# Designing a minibinder against a pyridoxamine 5'-phosphate oxidase domain protein

The target was a putative pyridoxamine 5'-phosphate oxidase domain-containing protein from Actinomycetota.

Target sequence: MSVRIDPTQVAGAVARRPFAYVITVSSDDGPHVRAVVAQWLGESFVARVGRRTTNNVEETGTATIVWPPLSVGERRHEYDDHTVIADCSAKCRDNGDSHELTAKPKGAVWHRPAK

Starting binder sequence: SVSFSLEATISKSVVNNPEKLEKLLKKIESVAEENGVDSEQIELLKEIFEHLKPLFKYLGADSIKFEQEFQQ

Every target–binder complex here was modeled, so structures and binding outcomes alike are predictions rather than measurements.

## Strand 2 and the loop before it

Step 1 made the substitution E67Q in strand 2 of the starting binder, which served as the reference until a variant outscored it. E67 formed a salt bridge with target R34, hydrogen-bonded to H32, and paired its backbone with V33 and A35. The variant was predicted to bind more weakly. Q67 kept the bonds to H32 and V33, but lost the salt bridge and the pairing with A35. Glutamine is much like glutamate without the charge, so the charge probably helped secure this stretch of strand.

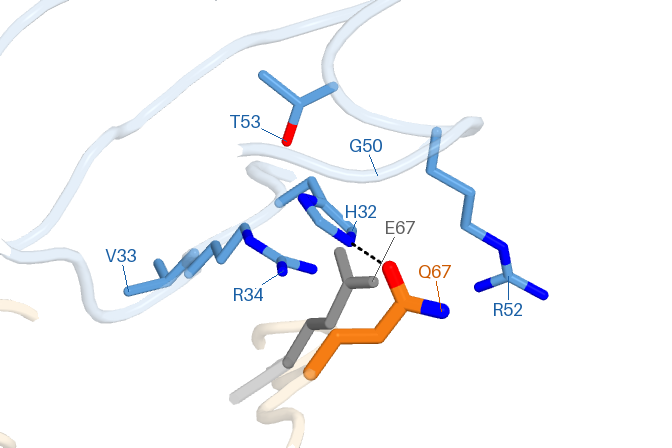
E67Q beside target H32, V33 and R34, with the old side chain in gray, the new one in orange and target residues in blue. Dashes in these pictures mark polar contacts in a single prediction; the text counts only contacts that most of the models share.

Step 2 introduced I64D earlier in the same strand, where the isoleucine rested against target V33. Computed binding went down sharply, and the variant could not be placed reliably on the target. A likely cause was the cost of stripping water from a carboxylate beside a nonpolar side chain.

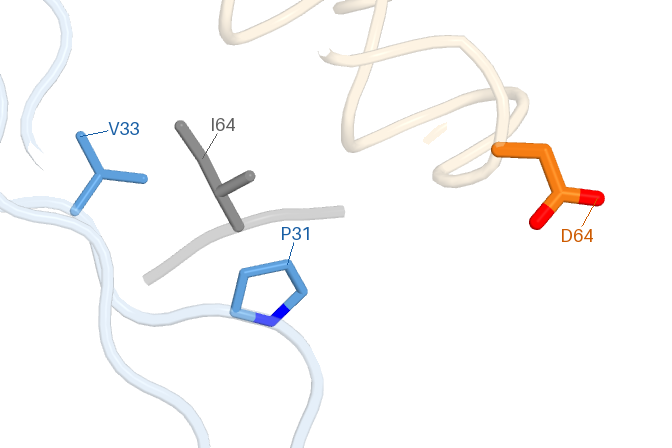
I64D near target P31 and V33, with the variant laid onto the earlier design's pose.

In step 3, A61W replaced a loop alanine that touched target P31. The substitution was predicted to be neutral and was not kept. The tryptophan reached target I23 and V33 as well as P31, but binder E47, I48 and H51 lost contact with target F19, A35 and Y21, respectively. Gains in one place may have been offset by losses in another.

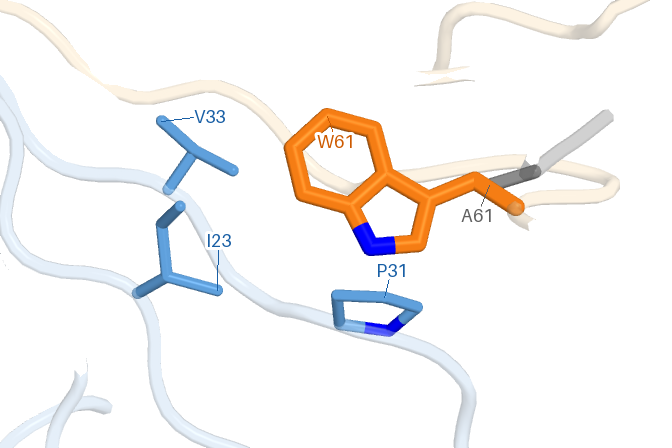
A61W with target I23, P31 and V33.

Step 4 combined E67Y and Q68G in strand 2. Binder E67 engaged target H32 through A35, including the R34 salt bridge, and Q68 lay against A35. The pair scored far below the reference and gave no dependable binding mode. Tyrosine removed the charge, and glycine tends to destabilize strands, but their separate effects could not be told apart.

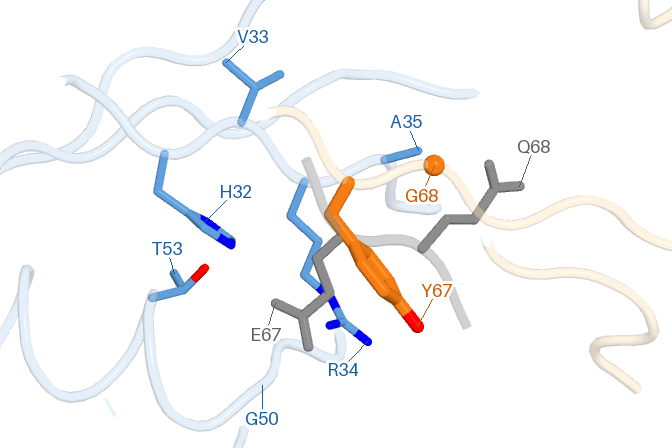
E67Y and Q68G alongside target H32, V33, R34 and A35.

## Helix 3 and the neighboring strand

Step 5 tested L52I in helix 3, where the leucine leaned on target Y21. Computed binding was essentially unchanged, and the reference stayed. The isoleucine only grazed Y21, which suggested that this contact contributed little.

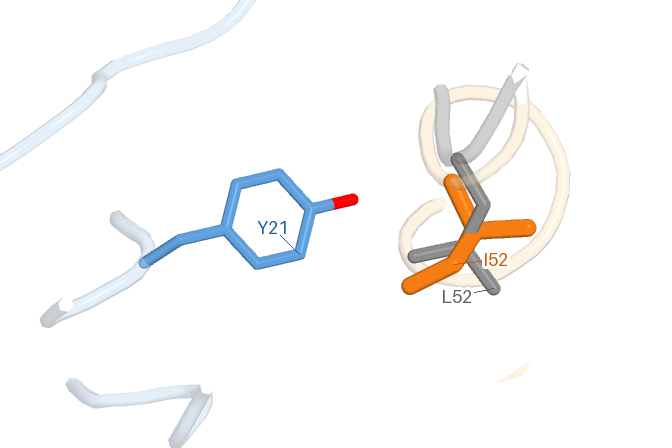
L52I next to target Y21.

Step 6 made L55M, one helical turn further on, where the leucine sat among target Y21, V33 and V66. The variant was inferior by the score. Methionine kept Y21 and V66 but exchanged V33 for I23. This nonpolar site may have suited the compact, branched leucine better than a longer, more flexible chain.

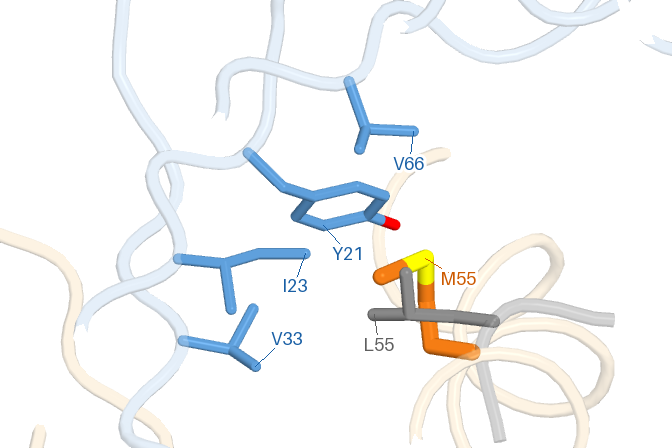
L55M among target Y21, I23, V33 and V66.

Step 7 paired E47I in helix 3 with E67T in strand 2. Binder E47 touched target F19 and hydrogen-bonded to S71, while E67 bonded to H32, R34 and the adjoining backbone. Together the substitutions were predicted to be deleterious. I47 retained F19 without the S71 bond, and T67 lost the salt bridge and the hydrogen bonds to H32 and A35. Binder E69 also lost its salt bridge to target R48, although binder E7 gained one to target R52. Losing the charge at 67 could explain the result, as in step 1, but E47I may have contributed.

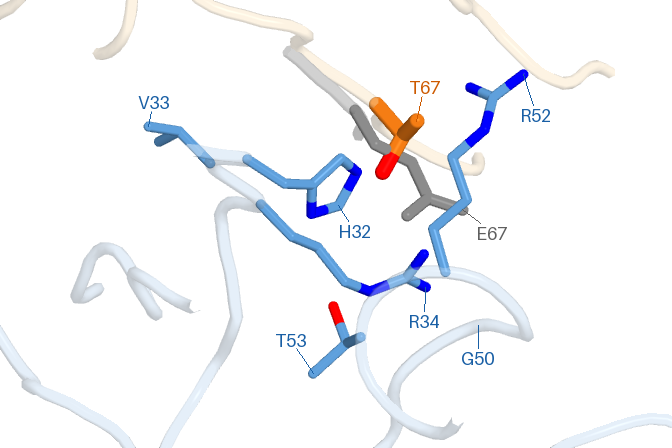
E67T near target H32, V33 and R34.

Step 8 brought I48L to helix 3. The isoleucine contacted target F19, Y21 and A35, and its backbone hydrogen-bonded to Y21. The variant scored level with the reference and was not adopted. Leucine reproduced these interactions, so the site appeared indifferent to branching in a hydrophobic side chain of this size.

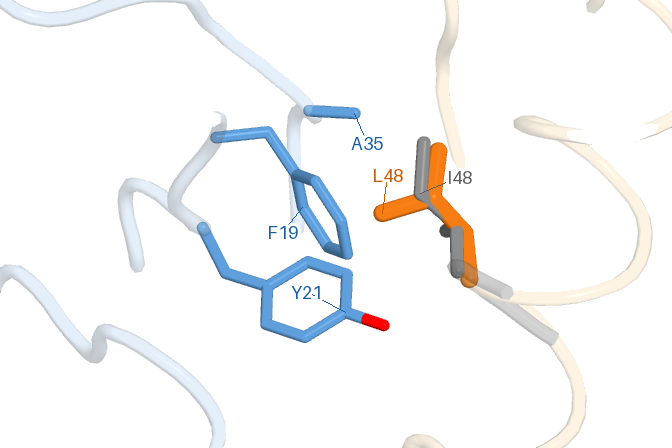
I48L with target F19, Y21 and A35.

In step 9, E67V replaced the strand glutamate that bonded to target H32 and R34 and paired with V33 and A35. Computed binding went down. Valine still touched H32 and paired with V33, but the other interactions disappeared, as did those of binder Q68 with target A35 and binder E69 with target R48. Valine favors strands, so strand propensity apparently could not make up for the missing carboxylate.

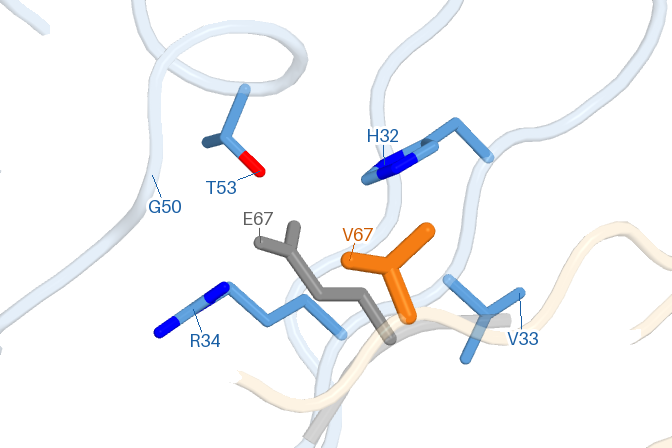
E67V beside target H32, V33 and R34.

## The middle of helix 3

Step 10 introduced H51N, where the histidine lay against target Y21 and P68. This variant was predicted to bind more tightly and became the reference. Asparagine touched the same residues, so the contacts did not explain the gain. A smaller side chain may simply have fitted more easily.

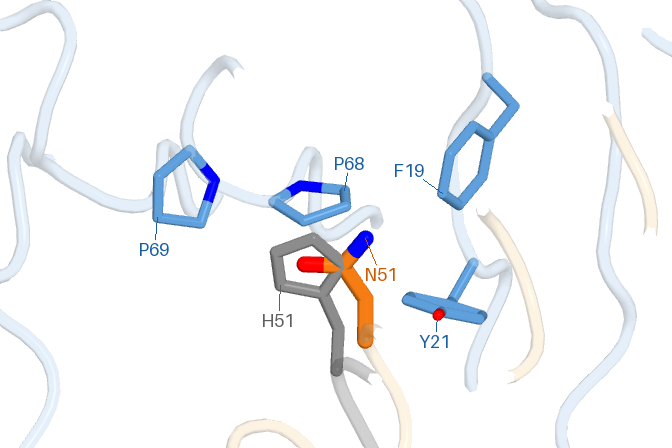
H51N near target F19, Y21, P68 and P69.

Step 11 combined I48T with N51Y. Binder I48 contacted target F19, Y21 and A35, and N51 touched Y21 and P68. The variant scored below the reference. T48 no longer reached A35, while Y51 left Y21 and lay against target P68 and P69. Nearby, binder L52 lost target Y21 and L55 lost V66, and binder F66 switched from A35 to Y21. Reduced hydrophobic surface at 48, added bulk at 51, or both could have unsettled the helix.

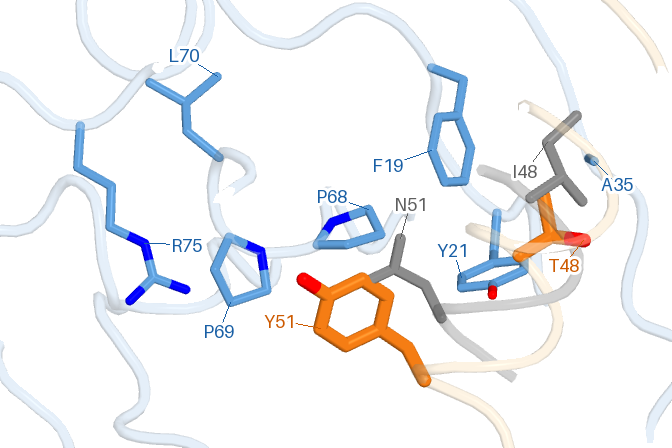
N51Y and I48T with target F19, Y21, A35, P68 and P69.

## The C-terminal turns of helix 3

Step 12 made L59F, at a leucine that touched target I23 in the reference. The substitution was predicted to be strongly deleterious. Phenylalanine reached target V25, P31 and T64 in addition to I23, and binder Y58 gained a hydrogen bond to target D87. However, binder E47 lost F19, and I48 lost both A35 and its hydrogen bond to Y21. The ring may have levered the helix out of position, so that richer local contact came at the expense of the overall fit.

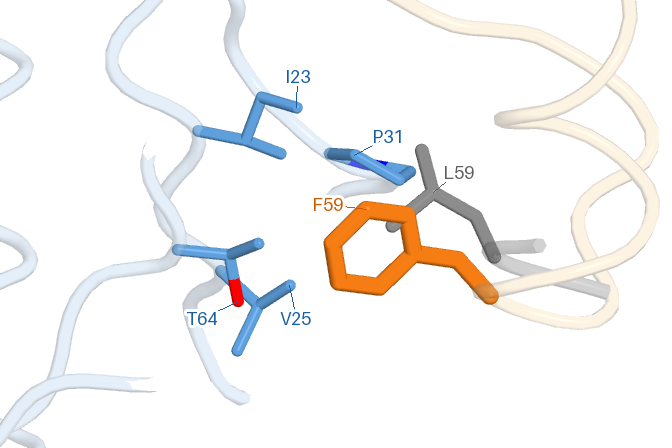
L59F with target I23, V25, P31 and T64, with the old binder laid onto the new pose.

Step 13 tried L55H, at the leucine nestled among target Y21, V33 and V66. The variant was far inferior by the score, and its placement on the target was uncertain. A rigid, polar ring was probably ill suited to these nonpolar neighbors. Together with L55M, this suggested that the site was sensitive to both shape and polarity.

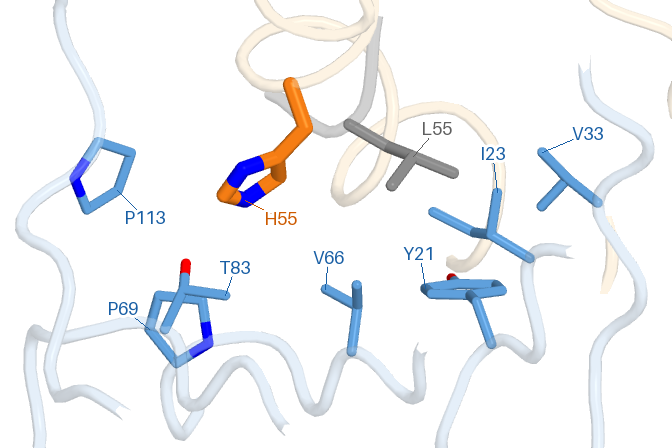
L55H near target Y21, I23, V33 and V66.

Step 14 joined S5N in strand 1 with Y58L in helix 3. Binder S5 had no consistent contact with the target, whereas Y58 touched target I85. Computed binding went up greatly, and both substitutions entered the reference. N5 likewise made no lasting contact, but L58 settled against target V66, I85 and H111. Binder L55 gave up V66, and binder Q71 lost a hydrogen bond to target R48. A better fit of leucine in this largely nonpolar patch was the likelier explanation, although neither substitution was tested alone.

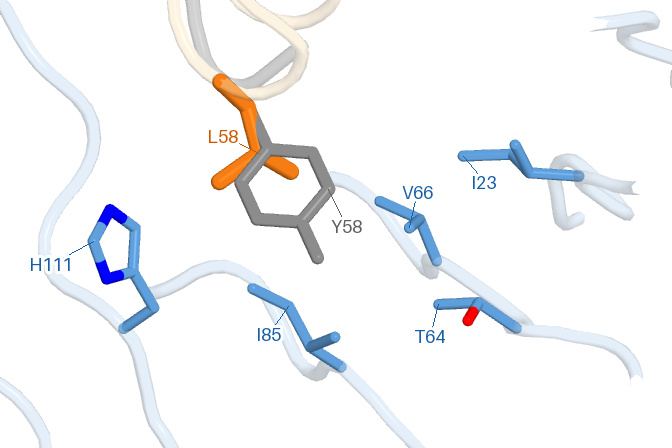
Y58L with target I23, V66, I85 and H111.

## The charged flanks and the aromatic patch

Step 15 combined E47A in helix 3 with E69D in strand 2. Binder E47 touched target F19, and E69 formed salt bridges with target R34 and R48. The variant was predicted to bind more weakly and was set aside. A47 and D69 kept those partners, while binder I48 lost its packing against target Y21 and binder Q71 came to touch target R48. Shorter side chains may have shifted the binder subtly, but the loss could not be assigned to either substitution.

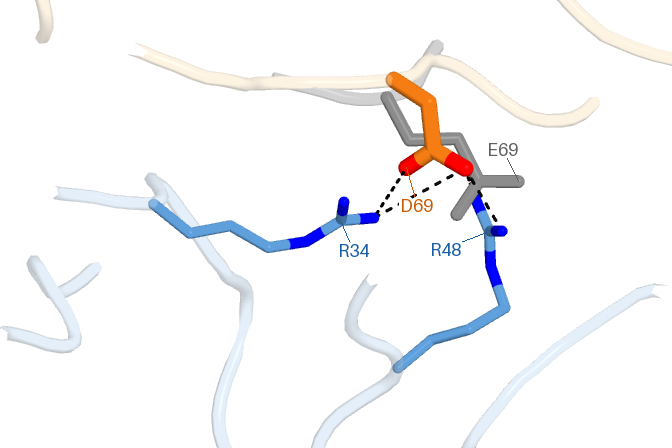
E69D with target R34 and R48.

Step 16 introduced K57I in helix 3, where the lysine hydrogen-bonded to the backbone of target K115. The change was predicted to be neutral and was not carried forward. Isoleucine lay against target A114 instead, and binder L44 gained contact with target P18. The hydrogen bond therefore seemed replaceable by modest nonpolar contact.

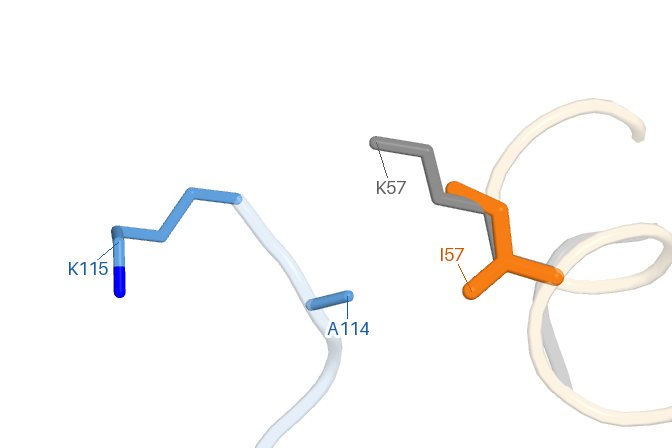
K57I beside target A114 and K115.

Step 17 made I48D, at the helix residue that contacted target F19, Y21 and A35. Computed binding went down. Aspartate touched and hydrogen-bonded to Y21 but lost F19 and A35, while binder L44 lost F19, and L52 and L55 lost Y21. New polar links, from binder N51 to target Y21 and binder K65 to target D29, did not compensate, and K65 also approached the like-charged target R52. Given the neutral I48L, position 48 probably needed hydrophobic bulk to hold the surrounding helix against the aromatic rings.

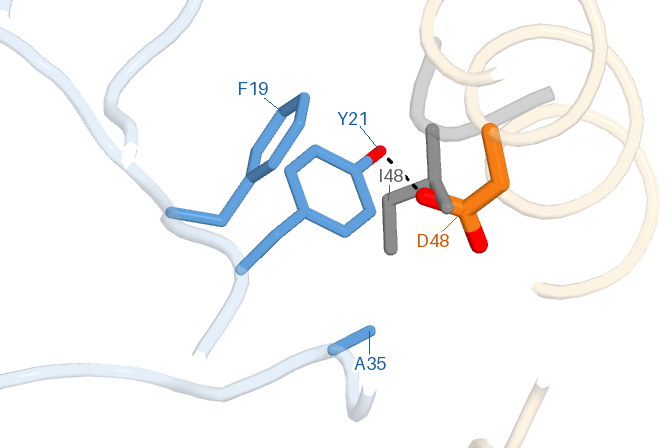
I48D with target F19, Y21 and A35.

## What the target favors in a binder

The best design overall was the reference from step 14, which carried S5N, H51N and Y58L. It scored far above the starting binder, and its interface was predicted with confidence.

Final binder sequence: SVSFNLEATISKSVVNNPEKLEKLLKKIESVAEENGVDSEQIELLKEIFENLKPLFKLLGADSIKFEQEFQQ

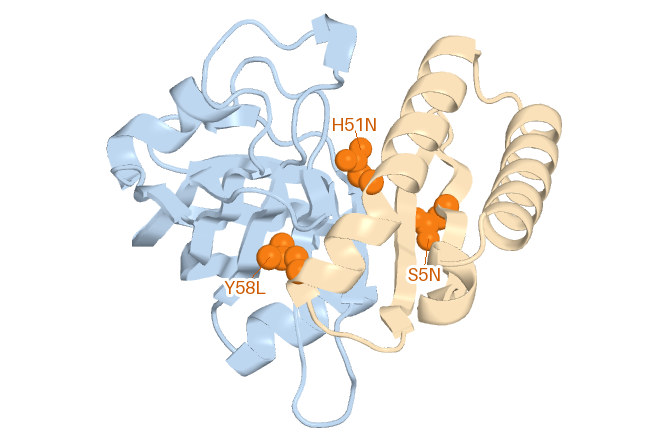
The whole final complex, with the target in pale blue, the binder in pale orange and side chains that differ from the start as orange spheres.

The predictions favored a helix presenting medium-sized aliphatic side chains to the target's nonpolar surface. This meant isoleucine or leucine at binder position 48 against target F19, Y21 and A35, leucine at 55 against Y21 and V33, and leucine at 59 against I23. Leucine at 58, against V66, I85 and H111, was probably favorable too. At 51, beside target Y21 and P68, asparagine was preferred to histidine. Binder positions 52, 57 and 61 tolerated the substitutions tried.

Alongside the helix, the predictions favored a strand paired with the backbone of target P31, V33 and A35. It carried a hydrophobic residue at binder position 64 and glutamate at 67, facing target H32 and R34. Binder E69 added salt bridges to target R34 and R48, although its contribution was never isolated.

The predictions argued against removing the charge at 67, placing aspartate at 48 or 64, and using methionine or histidine at 55. They also disfavored phenylalanine at 59, where extra local contact coincided with losses further along the helix.